# A minibinder for a Burkholderiales HPt domain-containing protein

## The starting interface

The starting design was an 86-residue helical minibinder that lay against an HPt domain-containing protein from Burkholderiales, touching it mainly through binder helices 4 and 5. All structures and binding outcomes here were computed, not measured.

Target: MKQFFHTLTGLQGGIGLYKEGIDEFLLSHGYPRYKEEVEAIRDGLEDLGLYEVVRGAIDRSEVLVREGQFEEAEMLVLEANRKLSKASGVDDDLRRLYKSAND

Starting design: SEKEEYKEILYLLLEEYGDDFDDESKDYLRENIDNLSPKSLRILVEFGKDDPSFLKSAFLFAISKKVSLDKAASVMVRQYRRVFDQ

Predicted structure:
Amino acid sequence: MKQFFHTLTGLQGGIGLYKEGIDEFLLSHGYPRYKEEVEAIRDGLEDLGLYEVVRGAIDRSEVLVREGQFEEAEMLVLEANRKLSKASGVDDDLRRLYKSAND
Amino acid sequence: SEKEEYKEILYLLLEEYGDDFDDESKDYLRENIDNLSPKSLRILVEFGKDDPSFLKSAFLFAISKKVSLDKAASVMVRQYRRVFDQ
Repeated sequence: MKQFFHTLTGLQGGIGLYKEGIDEFLLSHGYPRYKEEVEAIRDGLEDLGLYEVVRGAIDRSEVLVREGQFEEAEMLVLEANRKLSKASGVDDDLRRLYKSAND
Repeated sequence: SEKEEYKEILYLLLEEYGDDFDDESKDYLRENIDNLSPKSLRILVEFGKDDPSFLKSAFLFAISKKVSLDKAASVMVRQYRRVFDQ
């Protein structure tokens, strides 16, 4: 579950870079990989009641990226990742990393 | 020193990922590790020690998006802030 949390965080940042013309491979390589990873942990996500939310955010954000609606795409992924971070139990470690990075 | 110890840790983890990256990508990552800012080096090592998947994701981010590892760490930390700003 922690690995997939980082994958979604990378997708959040990748959409922003794609908007800026930097992440050339988001659609051709990124999204196919994200879909493979979510299916690999499907049973775990279903146990948490999160599969439909997470898979839906990936699928819908891809559509929005292709349509050039990058802010909406980022927000879908962010909301899904917020739910995942709470369910995964990594919140305290990640809050510590966030505070360290702002020193 | 702590800086050289942290660099050695990242080099070892990069070699542990051996088959995940080709030689060009590993060379690129080695150069980026050598040039990391002290802040990014600490972030990558300290979070990567407790969560190896974070470090692998940062390496992949830098390679796949053709940005420095320093930039990759910065971008990922910024996105973590958004996750916790509710």

Binder F61 lay over target G10, G13 and L17. Along binder helix 5, Y80 met target F5, H6 and T9, while V83 and F84 rested on a largely nonpolar surface including target F5, L78 and L94. Helix 3 contributed F47, against target L97.

A script chose substitutions in the binder. Each mutant was compared with the parent, meaning the best design up to that point.

## Helices 3 and 5 and the flanking loops

K66F/V75Q changed a loop lysine that grazed target F25 and a helix 5 valine that packed on target G13. The predicted effect on binding, judged against the parent, was a reduction. The mutant had no reliable pose, so contacts could not show which substitution was responsible.

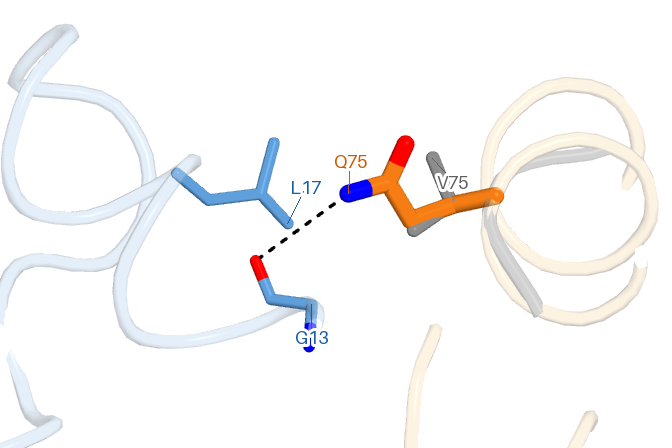
V75Q near target G13 and L17, with the old side chain gray, the new one orange and target residues blue. Dashes in these pictures mark polar contacts in a single prediction; only those that persist from model to model count as bonds in the text.

F47Q/M76S replaced the helix 3 ring on target L97 and a helix 5 methionine that brushed target H6 and T9. What it produced in the prediction was much weaker binding. No dependable pose emerged. Both substitutions traded nonpolar bulk for polar groups, which may have left too little to pack.

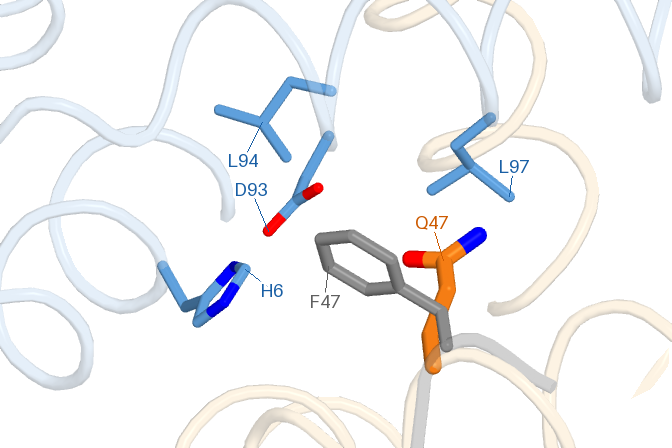
F47Q laid onto the parent's pose, with target H6, D93, L94 and L97.

K39L/V83E altered a helix 3 lysine just within reach of target N102 and D103, and the valine on target F5, L78 and R82. After this change, the binder was expected to bind far more loosely. Its placement was uncertain, but a carboxylate beside target F5 and L78 would plausibly be costly to strip of water.

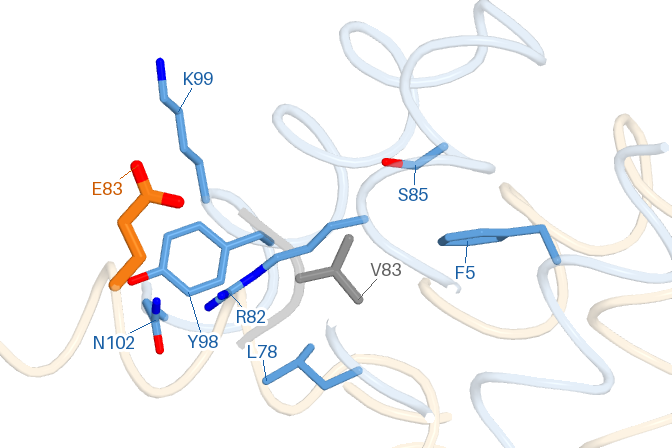
V83E laid onto the parent's pose, with target residues including F5, L78 and R82.

K39V/D85Y changed the same lysine and a loop aspartate that lightly touched target Y98. With both included, the binder was predicted to underperform the parent. No convincing pose was available to explain why.

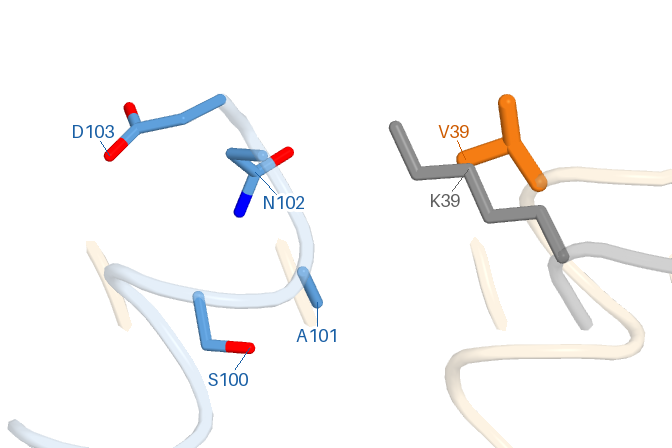
K39V beside target S100, A101, N102 and D103.

## Helix 4 and the D51 loop

S64N/K65Y lay at the end of helix 4. Binder S64 had only skimmed target F25, while K65 packed on target G14 and L17 and formed a salt bridge with target D23. Once the pair was introduced, the modelled interaction strengthened greatly, and this mutant became the parent. Binder N64 packed on target F25. Y65 gave up the salt bridge but covered target G14, L17, F25 and L26 and hydrogen-bonded to target Y34. A broad ring with a polar tip probably suited this nonpolar patch, though neither substitution was tested alone. Elsewhere, binder D51 gained a hydrogen bond to target Y98.

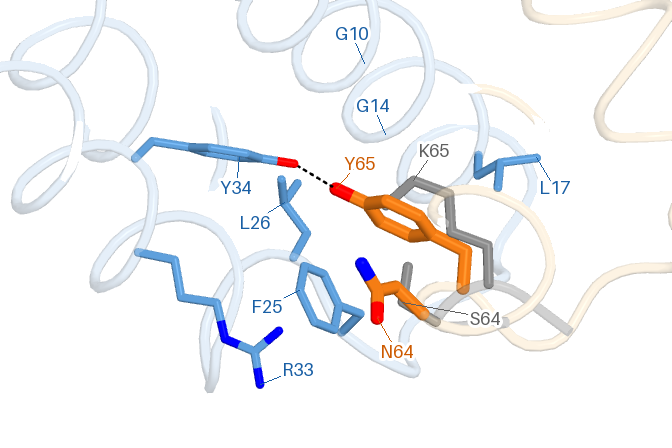
K65Y and S64N among target residues including G14, L17, F25, L26 and Y34.

D50E/D51N changed the helix 3 aspartate against target L97 and the loop aspartate that hydrogen-bonded to target H6 and Y98 and touched L94. It would seem from the prediction that this left affinity much lower. Binder E50 still met target L97, but N51 kept only the bond to target H6. The neutral amide may have been a poorer acceptor than the carboxylate for bridging target H6 and Y98.

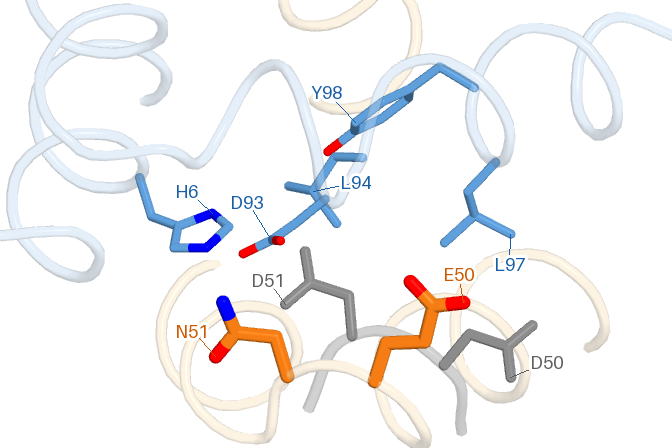
D51N and D50E with target H6, D93, L94, L97 and Y98.

F61L/F84V removed the rings of binder F61, over target G10, G13, G14 and L17, and binder F84, against target F5, D91, L94, R95 and Y98. The computed effect on binding was a large reduction. L61 reached only target L17, and V84 lost target F5 and Y98. Glycines leave a helix face open for a flat ring, and leucine probably could not cover it as well.

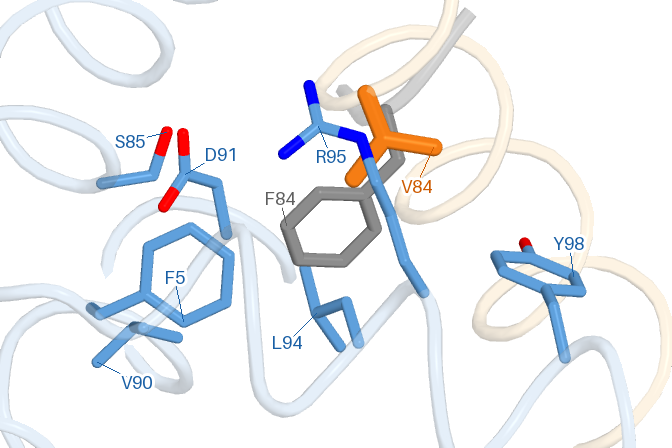
F84V with target residues including F5, D91, L94, R95 and Y98.

Y65I/Y80V replaced the tyrosine on the patch around target F25 and the one that packed on target F5, H6, T9 and Y98 and hydrogen-bonded to H6. The result was weaker predicted binding. Binder I65 touched only target D23, whereas V80 lost target H6 but kept F5, T9 and Y98. The nearly complete loss of contacts at position 65 suggested it was the costlier change.

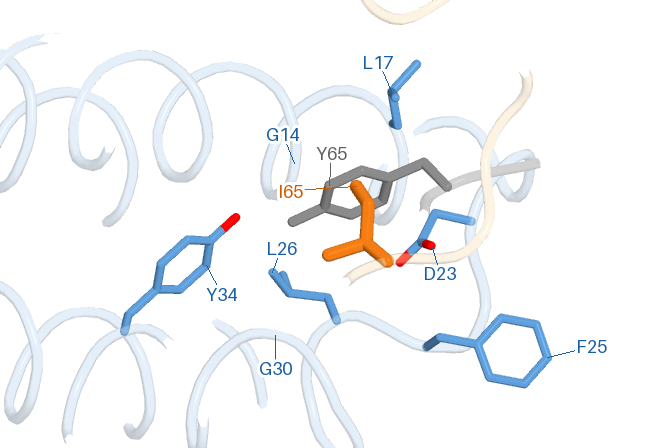
Y65I with target residues including G14, L17, D23, F25, L26 and Y34.

## Helix 5 and its neighbours

Y80Q/V83D changed that same Y80 and the valine on target F5, L78 and R82. After these substitutions, the binder likely bound much more loosely in the model. It found no trustworthy pose. As with V83E, an acid at position 83 was a plausible cause, although the loss of the ring could have contributed.

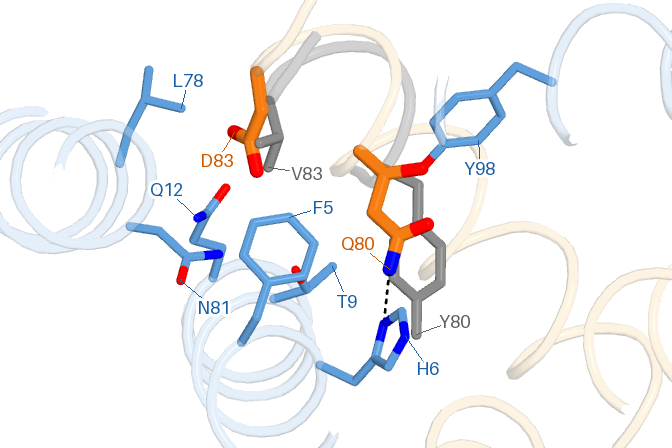
V83D and Y80Q with target residues including F5, H6, T9, L78 and Y98.

R81L/F84L replaced an arginine that hydrogen-bonded to the backbone of target Y98 and packed on A101, along with the ring between target F5 and L94. Carrying both, the binder was expected to fall short of the parent. L81 packed on target Y98 without the hydrogen bond, and L84 kept the old contacts except target F5. Lost polar bonding, shorter reach or both may have been responsible.

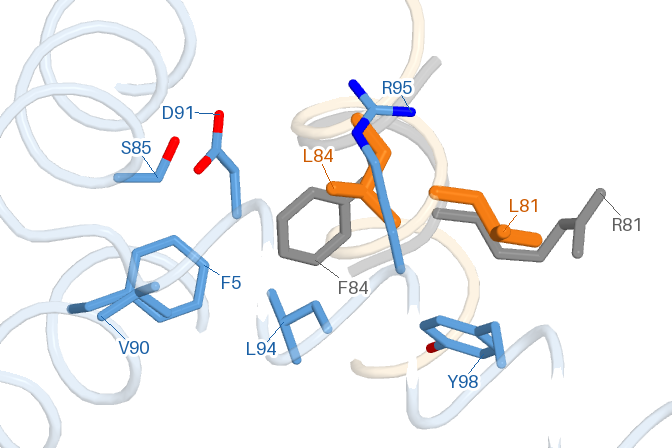
F84L and R81L with target residues including F5, L94, R95 and Y98.

V67Y/V77I enlarged a loop valine on target I22 and a helix 5 valine with no consistent target contact. With these in place, the predicted interaction weakened sharply. The binder could not be placed with confidence, leaving the cause unresolved.

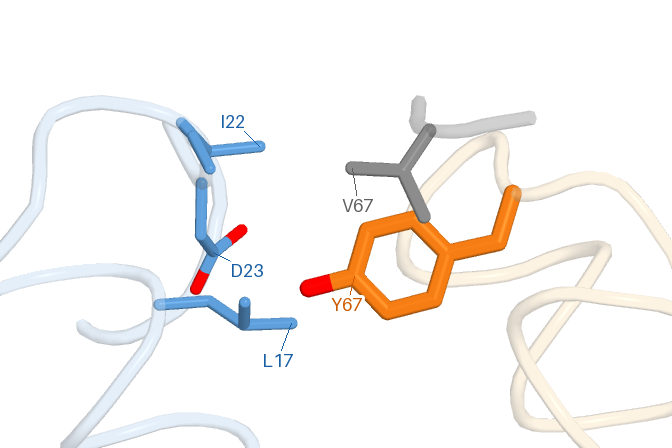
V67Y near target L17, I22 and D23.

F54M/R82A changed the helix 4 ring on target Y98 and the binder arginine that formed a salt bridge with target E74 and packed on L78. This appeared to leave computed affinity about where it was, and the parent was retained. M54 met target H6, D93 and L94. A82 lost the salt bridge but kept its packing on target L78 and its backbone hydrogen bond to target R82. The salt bridge may have been worth little, unless the methionine made up for it.

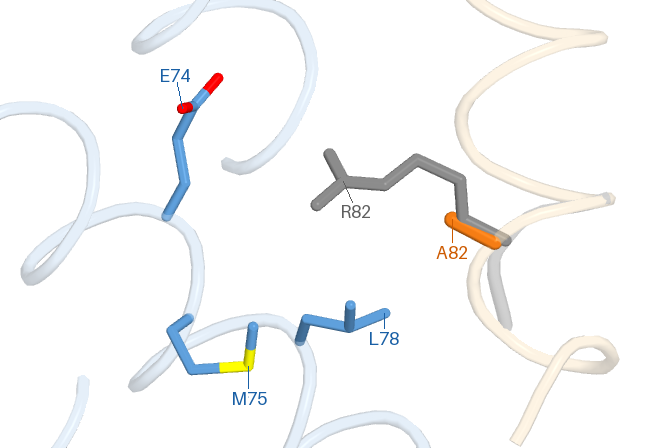
R82A with target E74, M75 and L78.

V83A/F84V shrank the adjacent residues that together covered target F5, L78, R82, D91, L94, R95 and Y98. The predicted effect on binding was a reduction. A83 retained only target F5, and V84 again missed target F5 and Y98, suggesting an underfilled surface. Since F61L/F84V had fared worse still, F61L probably carried a cost of its own.

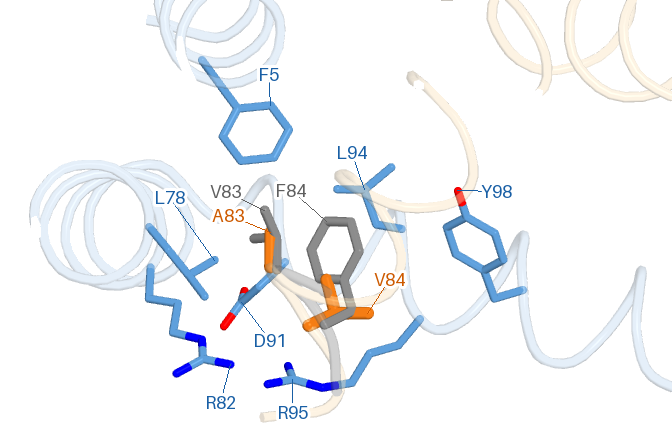
F84V and V83A with target residues including F5, L78, R82, L94 and Y98.

## The D51 loop and the aromatic contacts

D51E/Y65F lengthened the aspartate bridging target H6 and Y98 and removed the hydroxyl bonded to target Y34. What this produced was much weaker modelled binding. Binder E51 formed a salt bridge with target K2 and lost its hydrogen bonds to H6 and Y98. F65 stayed on target G14, L17 and L26 but lost F25 and Y34. Both substitutions were conservative, so precise polar geometry probably mattered at one or both sites.

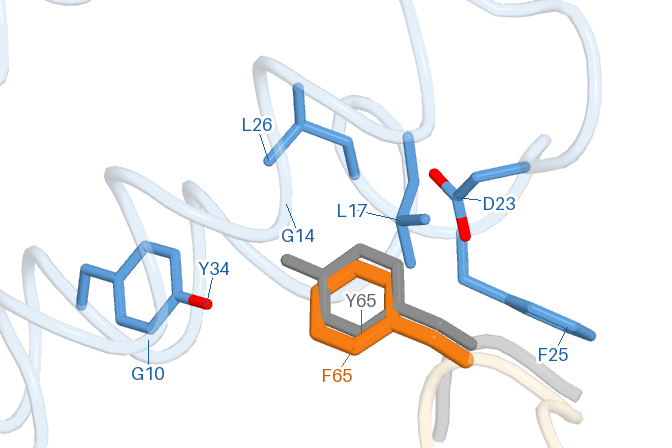
Y65F with target residues including G14, L17, F25, L26 and Y34.

D51V/R82W changed the same aspartate and the arginine paired with target E74. Afterwards, the binder was predicted to hold far more loosely. No reliable pose resulted. Valine could not supply the aspartate's hydrogen bonds, and tryptophan may also have been too bulky.

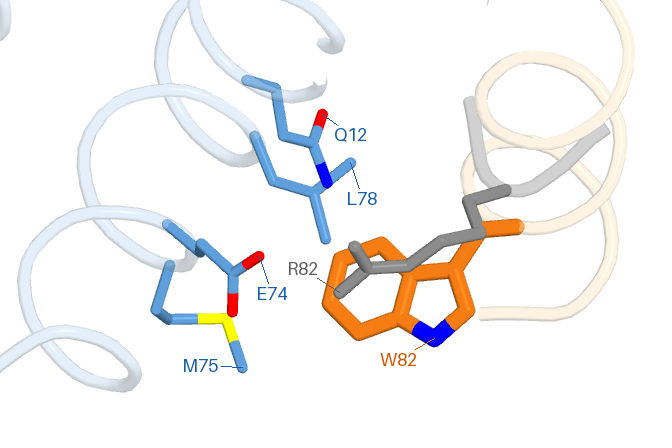
R82W with target Q12, E74, M75 and L78.

F61Y/R81W added a hydroxyl to the ring over target G10, G13 and G14 and replaced the arginine bonded to the backbone of target Y98. With this pair included, the binder was computed to trail the parent badly. Its pose was uncertain. The glycine-rich face may have had no room for a hydroxyl, but the tryptophan could equally have been responsible.

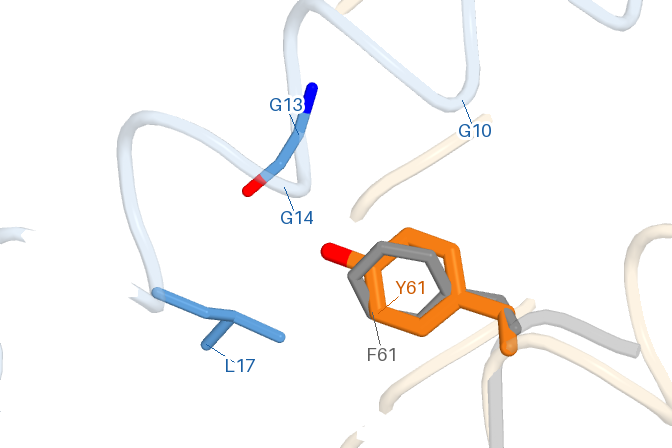
F61Y over target G10, G13, G14 and L17.

N64Q/F84D changed the asparagine on target F25 and the ring against target F5, L94, R95 and Y98. Once both were introduced, the predicted interaction weakened. Q64 moved to target H29 and hydrogen-bonded to R33 and Y34. D84 touched only target R95, forming a salt bridge. These polar gains apparently did not repay the lost nonpolar packing.

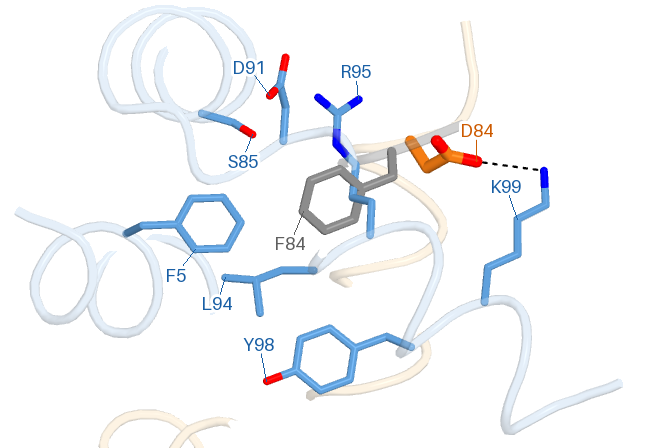
F84D with target residues including F5, D91, L94, R95 and Y98.

## The faces of helices 3 and 5

I43W/M76F changed a helix 3 isoleucine with no regular target contact and the methionine that by now packed on target T9 and G10. It would seem that this left predicted affinity higher, and the mutant became the parent. W43 reached target A101, F76 stayed on target T9 and G10, and binder K39 gained a hydrogen bond to the backbone of target D103. The larger rings probably buried more surface, though their shares could not be separated.

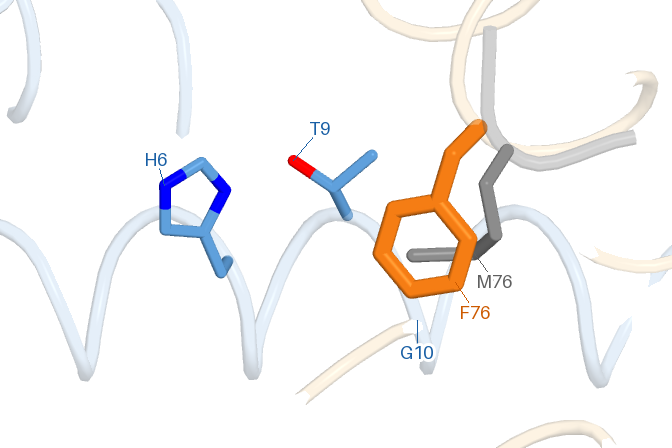
M76F with target H6, T9 and G10.

Y80V/R82K replaced the tyrosine bonded to target H6 and the arginine paired with target E74. Its computed effect on binding was roughly neutral, and the parent was kept. K82 preserved the salt bridge. V80 held target F5, T9 and Y98, while binder F54 and F76 picked up target H6, perhaps compensating for the tyrosine. This tolerance also pointed to Y65I as the likelier cause of the earlier Y65I/Y80V loss.

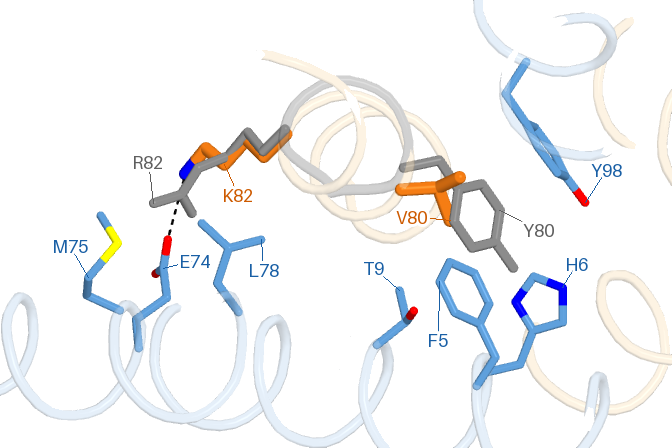
Y80V and R82K with target residues including F5, H6, T9, E74, L78 and Y98.

## What the target wants

The best design overall was I43W/S64N/K65Y/M76F, with a confidently modelled interface and much stronger predicted binding than the start.

Final design: SEKEEYKEILYLLLEEYGDDFDDESKDYLRENIDNLSPKSLRWLVEFGKDDPSFLKSAFLFAINYKVSLDKAASVFVRQYRRVFDQ

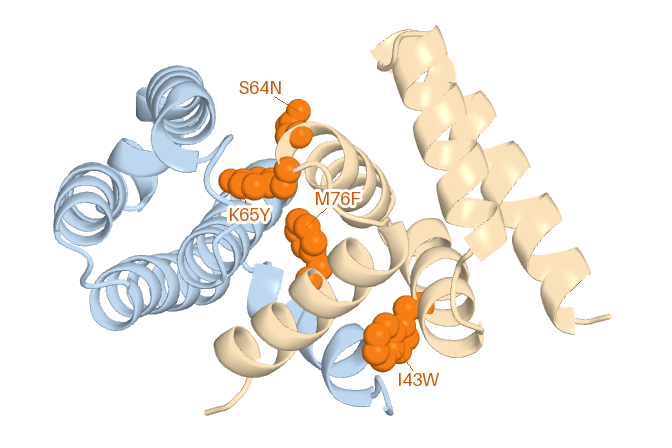
The final complex, with the target pale blue, the binder pale orange and side chains that differ from the start as orange spheres.

Because substitutions came in pairs, preferences at single positions were inferred. The predictions favored aromatic coverage of the target's glycine-rich helix face and the patch beside it: binder F61 over target G10, G13 and G14, F76 on target T9 and G10, and Y65, accompanied by N64, reaching target F25, L26 and Y34. They also favored nonpolar V83 and F84 around target F5, L78 and L94, with F47 on target L97 and W43 on target A101. Among polar contacts, they favored a short carboxylate at binder 51 bridging target H6 and Y98.

Binder positions 54, 80 and 82 accepted some changes. The predictions argued against acids or smaller side chains at 83 and 84, against asparagine, glutamate or valine at 51, against leucine or tyrosine at 61, and against giving up ring packing for a salt bridge.